# Designing a minibinder for a MazF family transcriptional regulator

The target is a MazF family transcriptional regulator.

Target sequence: MNFMQISYKQGDIIFVPYPYTDLTQTKKRPVIIISKNQINKENYIVAKITSVIRNDEFSFVLHEKDLDTKLNKPSEVRTNEIFTIHKTLVIKKFARLTKSVLKELTTKIQDNISTE

Starting binder sequence: NEEEEMTEEEIKLKKFLRKEAQKLLKKAKRLYKKNKKILSKADRMKFFLRIHAAQEFLEDLTAKSMVEEFKYIVSEFKKILKDLDAAIKKAKQ

In silico complex, binder last:
């Protein structure tokens, strides 16, 4: 495996672009990779991160101890806002969740989609 | 603090790769702007986002960034140009 390829892992918090309607500008949006490394080939399955804290049933609040990097703002993962992103849209990695917190997060997401 | 020392060869290579990536970025932006109206809405969005993500990656590189990151972004712009050119040709058929 050569070192010229950059890949991101489950638990990485990354920035991706979000276009303005007129396709002239973008802004960055943080997301967390929730898909297993084994399936992370061309796309990542990600969950939205926001600084708008709702503390509702879909909130997974992030604390400084949960990450390897300081947060600029209080933030939460929206455990019901899941989508795919192509690997070439990753601008940079910002942080990484600890293993235990990642387990808690993925369990919560799984619970949201388990059969009734 | 002991300073991390780069070799003269490494410094020259990073400068060269950055300059190459900047040329490719300009080329990708020009090709996209010239042809965006004939692309499908999906392809317009895809290439717009790919070019801007790559541009921001390039702008975030510093002298302390690994040489592999410079090699990566040159390769990514080349792939963007190849894929964009193919999409333009298909759209003209």
């Amino acid at each position: 495996m050569n070192f010229m390829q950059i890949s991101y892992k489950q638990g990485d918090i990354i920035f991706v672009p979000y276009p303005y309607t007129d396709l002239t500008q973008t802004k960055k949006r943080p997301v967390i990779i929730i898909s297993k490394n084994q399936i992370n080939k061309e796309n990542y399955i990600v969950a939205k991160i926001t600084s708008v804290i709702r503390n509702d049933e879909f909130s997974f609040v992030l604390h400084e101890k949960d990450l390897d990097t300081k947060l600029n703002k209080p933030s939460e993962v929206r455990t019901n806002e899941i989508f795919t992103i192509h690997k070439t849209l990753v601008i940079k990695k910002f942080a990484r969740l600890t293993k235990s917190v990642l387990k808690e997060l993925t369990t919560k997401i799984q619970d949201n989609i388990s059969t009734e | 603090n002991e300073e991390e020392e780069m070799t003269e060869e490494e410094i020259k290579l990073k400068k060269f790769l950055r300059k190459e990536a900047q040329k490719l970025l300009k080329k990708a932006k020009r090709l996209y702007k010239k042809n965006k109206k004939i692309l499908s809405k999906a392809d317009r969005m895809k290439f717009f986002l790919r070019i801007h993500a790559a541009q921001e990656f390039l702008e975030d590189l510093t002298a302390k960034s690994m040489v592999e990151e410079f090699k990566y972004i040159v390769s990514e712009f080349k792939k963007i140009l190849k894929d964009l050119d193919a999409a333009i040709k298909k759209a003209k058929q």

All structures and binding effects here are computed estimates that only experiments could confirm.

## Binder helices 2 and 3

The starting binder has no reliably placed pose, so its contacts are unknown. What happens when A53L enlarges a small side chain in helix 2?

Result: The calculation disfavors this variant. Its placement is also uncertain, so contacts cannot explain the loss.

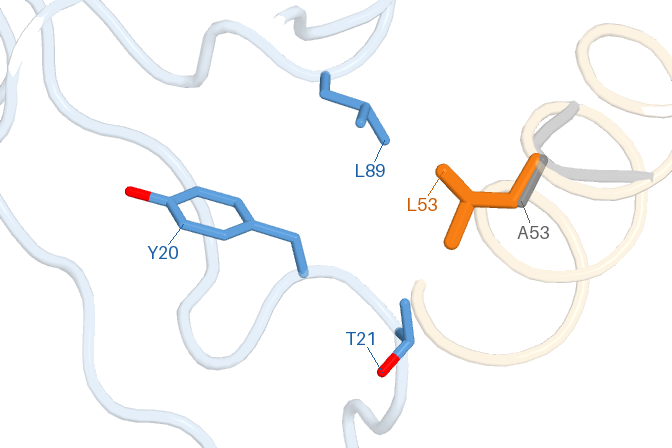
Binder mutation A53L near target Y20, T21 and L89, with the old binder overlaid on the new pose (old side chain gray, new orange, target residues blue). Each close-up shows one of several predicted models, with close polar atoms joined by dashes; the text counts only contacts that most of the models share.

E69, in helix 3, likewise has no known partner. How does removing its charge with E69Q fare?

Result: This too is disfavored, and the pose stays unresolved. The starting design remains the parent sequence.

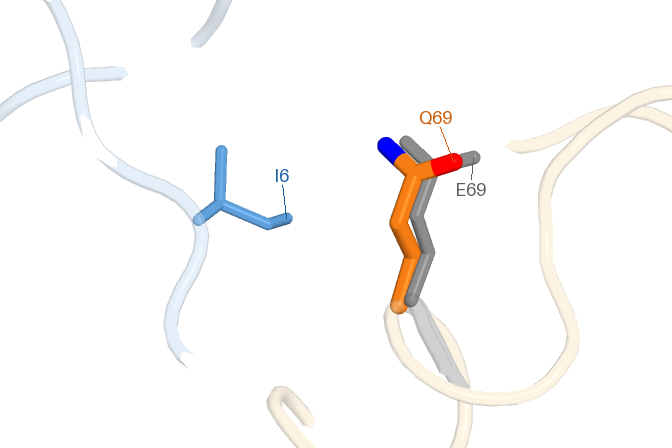
Binder mutation E69Q with target I6.

D60N swaps an acid in helix 2, also without known contacts, for a neutral amide. What is the effect?

Result: The calculation strongly favors it, and D60N enters the parent sequence. The binder now has a defined pose, with N60 against target K92. Losing an acid beside a lysine is not an obvious gain, so this contact alone does not explain the improvement.

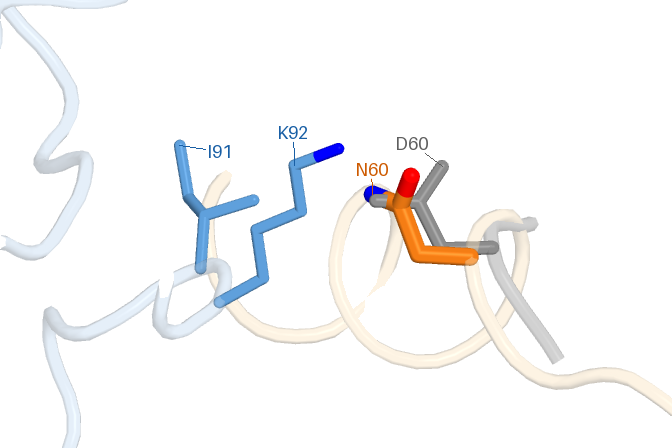
Binder mutation D60N with target I91 and K92.

K41, in helix 2, makes no consistent contact with the target. Does K41R change the prediction?

Result: The calculation is essentially indifferent, and K41 stays. Arginine keeps the charge and finds no lasting partner either.

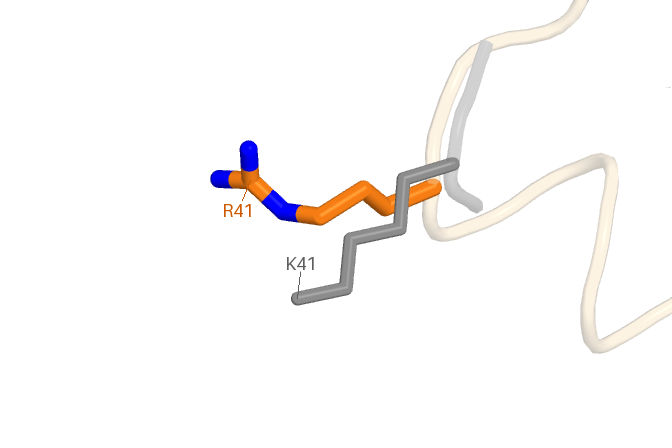
Binder mutation K41R, with no target residue close enough to draw.

## Helix 2 and the target's P17–K28 stretch

Binder F48 lies against target L23, T24, Q25 and T26, while binder E56 touches target I91. How do F48L and E56Y fare together?

Result: The pair is favored, and both join the parent sequence. L48 keeps L23, T24 and T26. Y56 hydrogen-bonds to T26, including its backbone, and rests against K28 and I91. Binder L49 also gains target Y18, and binder H52 gains target Q25. Tyrosine's ring and hydroxyl plausibly suit this mixed surface, while leucine may let the helix settle closer, but neither mutation can be credited alone.

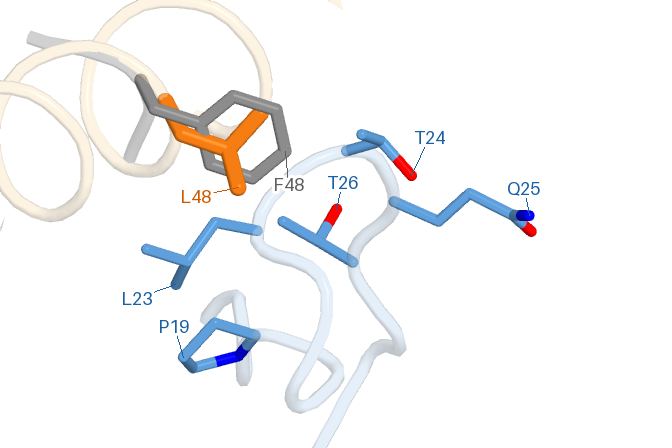
Binder mutation F48L with target P19 and L23 through T26.

L48 now meets target L23, T24 and T26. What does the longer, more flexible side chain of L48M do?

Result: It is disfavored by the calculation. M48 keeps those partners and adds P19, but binder L49 loses target Y18. The extra reach may come at the expense of its neighbor's fit.

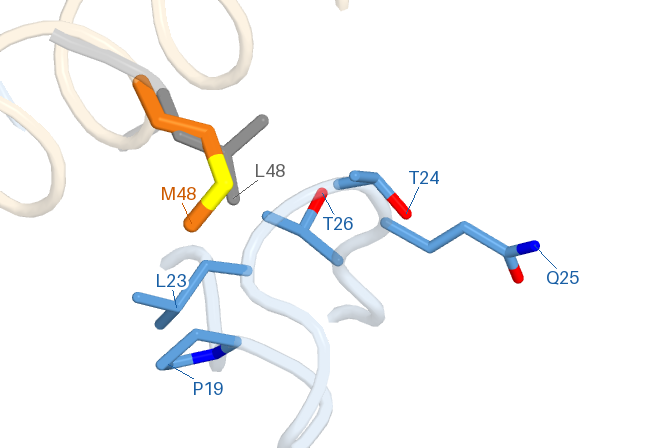
Binder mutation L48M with target P19 and L23 through T26.

Binder L49 sits against target P17, Y18 and P19. What follows from shortening it with L49A?

Result: The calculation strongly disfavors the variant, which has no dependable pose. Alanine probably leaves too little nonpolar surface to cover these proline and tyrosine rings.

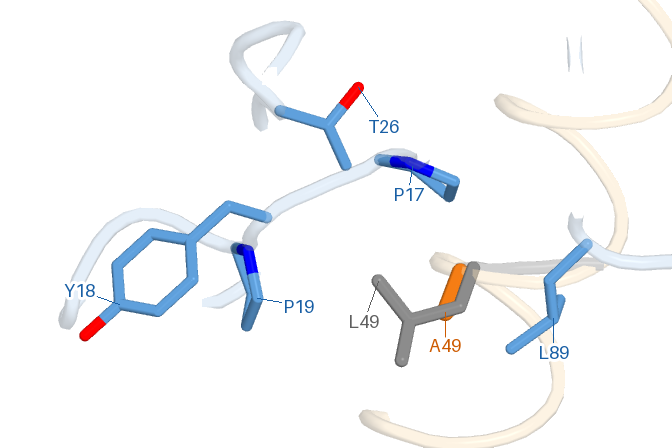
Binder mutation L49A, overlaid on the parent's pose, with target P17, Y18, P19, T26 and L89.

Beside L48 and its target partners L23, T24 and T26, binder H52 touches Q25 and hydrogen-bonds to T26. What about L48Y with H52E?

Result: This combination is heavily disfavored, and placement becomes uncertain. Tyrosine may crowd the loop, or glutamate may replace the histidine ring poorly; their effects cannot be separated.

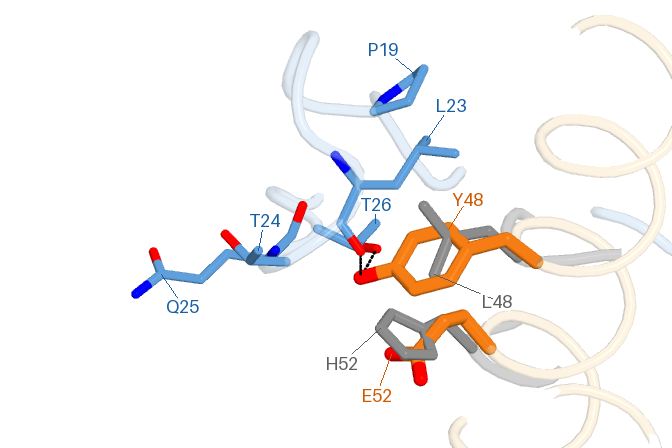
Binder mutations L48Y and H52E with target P19 and L23 through T26.

## Around target I6, P17 and L89

In helix 3, binder Y72 leans on I6, in a loop near the target's N-terminus. How does Y72E fare?

Result: It is strongly disfavored, and the pose is no longer well defined. A charged carboxylate is probably a poor substitute for an aromatic ring against isoleucine.

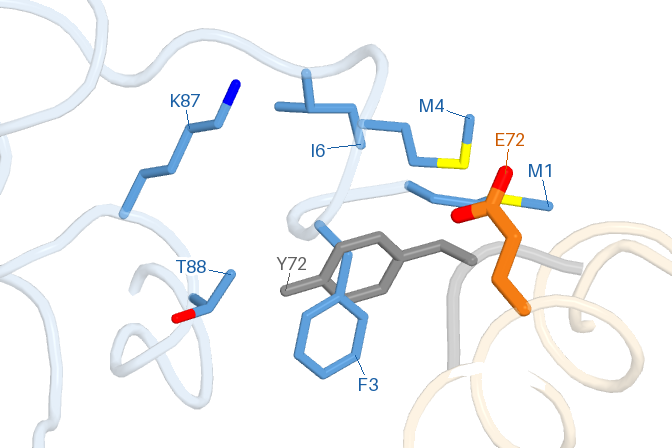
Binder mutation Y72E with target residues including M4, I6, K87 and T88.

Binder A53 now nestles against target P17 and L89. What does the long, positive side chain of A53R do here?

Result: The calculation disfavors it by a wide margin and gives no reliable pose. A nonpolar spot that a methyl group already reaches probably has little room for arginine.

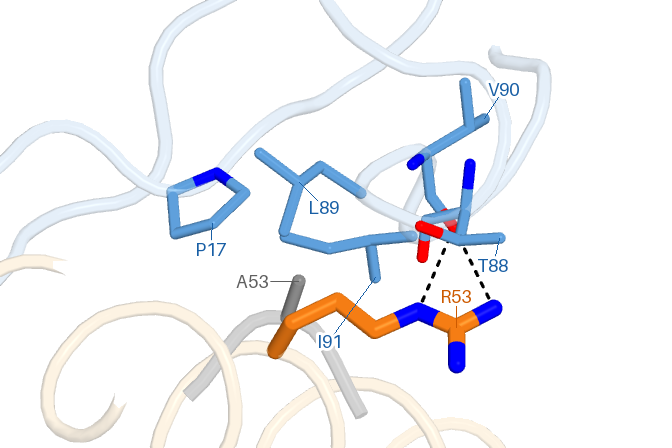
Binder mutation A53R with target P17 and T88 through I91.

A53Q puts a shorter, uncharged side chain in place of the same alanine, next to target P17 and L89. How does it compare with the parent sequence?

Result: Again the variant is strongly disfavored and its placement unclear. Charge alone therefore seems an insufficient explanation. Size is the common factor, consistent with A53L, although that was tried before there was a defined pose.

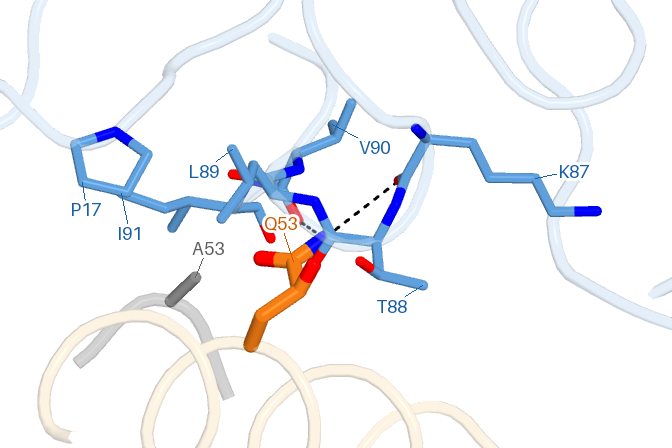
Binder mutation A53Q with target P17 and K87 through I91.

Binder R50 only grazes target L89, and binder E69 contacts target I6. What happens with the conservative pair R50K and E69Q?

Result: The pair is sharply disfavored, leaving no trustworthy pose. The old contacts do not explain so large a loss. E69Q was also disfavored in the starting design, but R50K may contribute here.

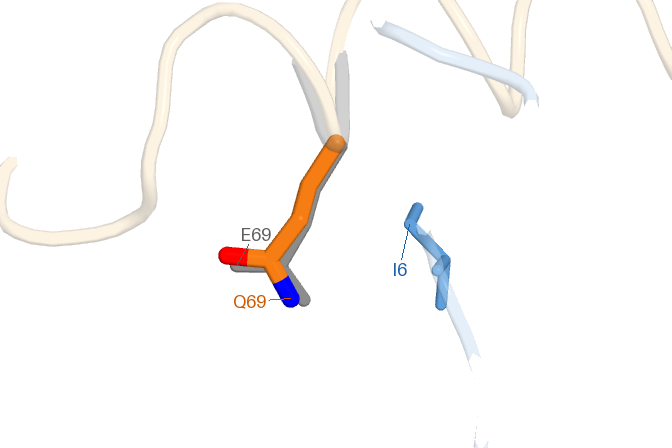
Binder mutation E69Q, overlaid on the parent's pose, with target I6.

L48F restores the original ring where L48 meets target L23, T24 and T26, while F57R replaces a binder ring that touches target I6. How does this variant fare?

Result: The calculation strongly disfavors it. F48 adds P19 and Q25, and R57 trades I6 for I91 and hydrogen bonds to the backbone of T88 and V90. Meanwhile, binder L49 loses Y18, and binder H52 loses Q25 and its hydrogen bond to T26. The new contacts may shift helix 2 from a better fit, with either mutation possibly responsible.

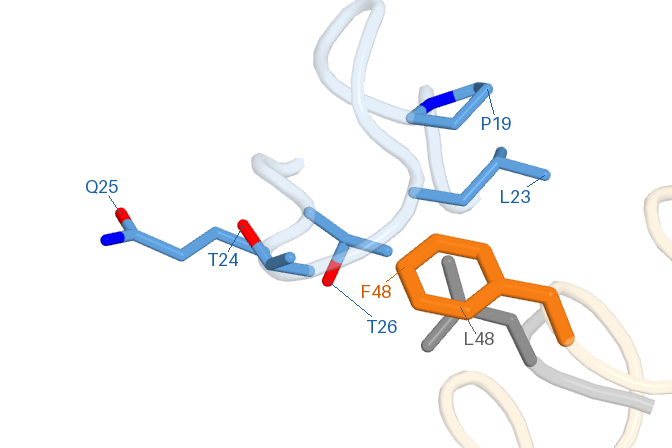
Binder mutation L48F with target P19 and L23 through T26.

L49K puts a long, charged side chain where leucine covers target P17, Y18 and P19. What is the outcome?

Result: Lysine is heavily disfavored, and the binder's position becomes doubtful. Together with L49A, this suggests that the site needs both bulk and nonpolar character.

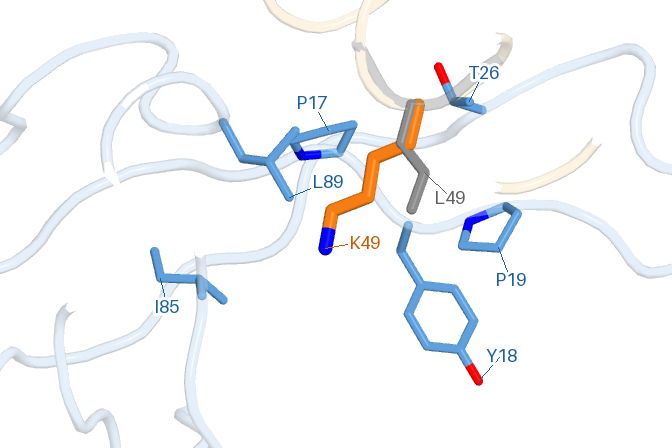
Binder mutation L49K, overlaid on the parent's pose, with target residues including P17, Y18, P19 and L89.

Binder A53 meets target P17 and L89, and E76 in helix 3 meets target T88. What if both become valine, through A53V and E76V?

Result: The calculation strongly disfavors this variant and cannot place it reliably. Crowding at 53 would fit the other substitutions there, but E76V may also matter, and valine is a relatively poor helix former at either site.

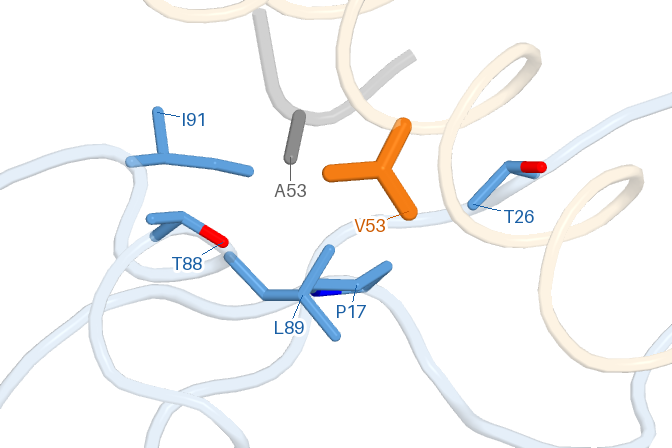
Binder mutation A53V with target P17, T26, T88, L89 and I91.

## Around target L23 and T26

K36, in binder helix 1, just brushes target T24. What does the aromatic ring of K36F do?

Result: It is favored by the calculation, and K36F joins the parent sequence. F36 rests on target L23, binder R44 now touches that leucine too, and binder Y32 hydrogen-bonds to its backbone. The ring probably helps bury this nonpolar loop residue, bringing helix 1 further into the interface.

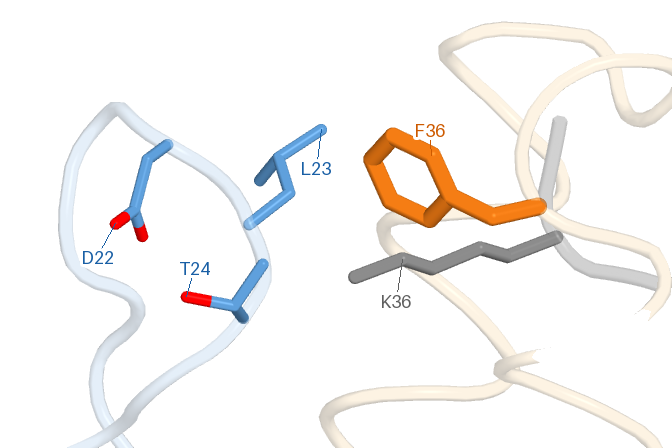
Binder mutation K36F with target D22, L23 and T24.

Binder M45, in helix 2, contacts target P19 and L23. How does M45K, of similar length, fare?

Result: The variant is strongly disfavored and lacks a settled pose. Placing a charge between proline and leucine is the likely cost.

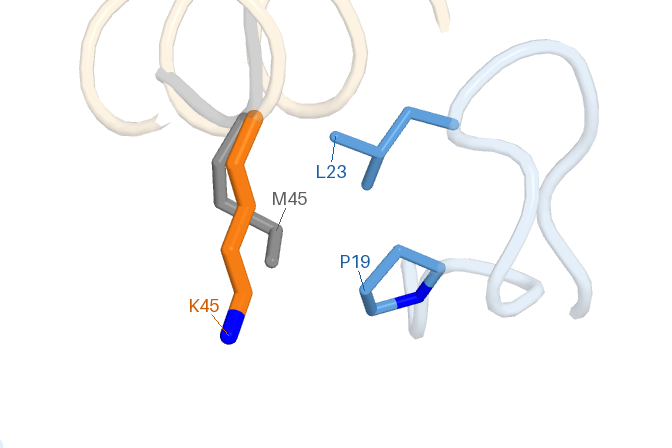
Binder mutation M45K, overlaid on the parent's pose, with target P19 and L23.

Binder I11, in helix 1, has no regular target partner, whereas H52 touches target Q25 and hydrogen-bonds to T26. What do I11Q and H52D do together?

Result: The calculation disfavors them by a large margin. Q11 still has no steady partner. D52 hydrogen-bonds to T26, including its backbone, but loses Q25, while binder L48 gains Q25 and binder L49 gains L89. Aspartate may be costly to bury, or I11Q may weaken the binder's own fold; the contacts do not settle which.

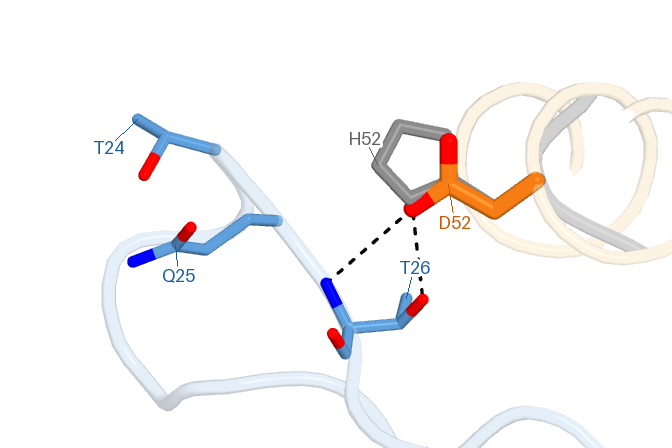
Binder mutation H52D with target T24, Q25 and T26.

## The overall interface

The best design carries K36F, F48L, E56Y and D60N. The calculation favors it far above the start and places it with confidence.

Final binder sequence: NEEEEMTEEEIKLKKFLRKEAQKLLKKAKRLYKKNFKILSKADRMKFLLRIHAAQYFLENLTAKSMVEEFKYIVSEFKKILKDLDAAIKKAKQ

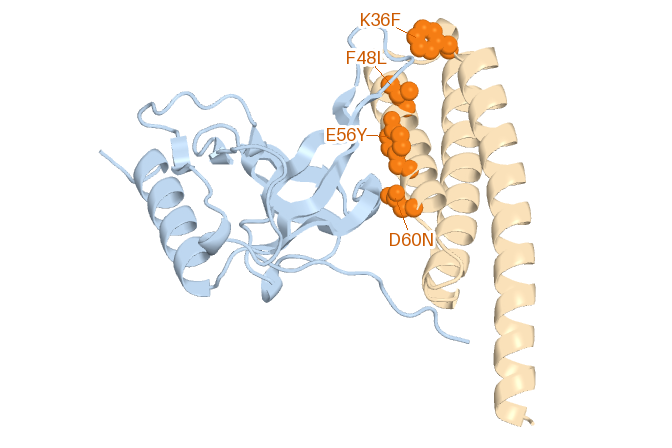
The whole final complex, with the target pale blue, the binder pale orange and the side chains that differ from the start as orange spheres.

The predictions favor nonpolar cover for the target's P17–P19 stretch and L23, supplied by binder F36, M45, L48 and L49, with support from Y32 and R44. Leucine is preferred to methionine at 48, and to alanine or lysine at 49. Position 53, against target P17 and L89, appears to need a very small side chain.

At target T26, the favored design uses H52 and Y56, rings that also form hydrogen bonds, although neither was changed alone. Binder F57, E69 and Y72 meet target I6, and the ring at 72 is strongly preferred to glutamate. Binder E68 and E76 add contacts with target M4 and T88. Asparagine is favored over aspartate at 60, even though it has no steady target contact in the final model.

The predictions argue against charges at binder positions 45, 49 and 72, extra bulk at 53 and, less certainly, acids at 52. They also argue against judging a mutation by its new contacts alone, since several disfavored variants gain contacts while neighboring residues lose theirs.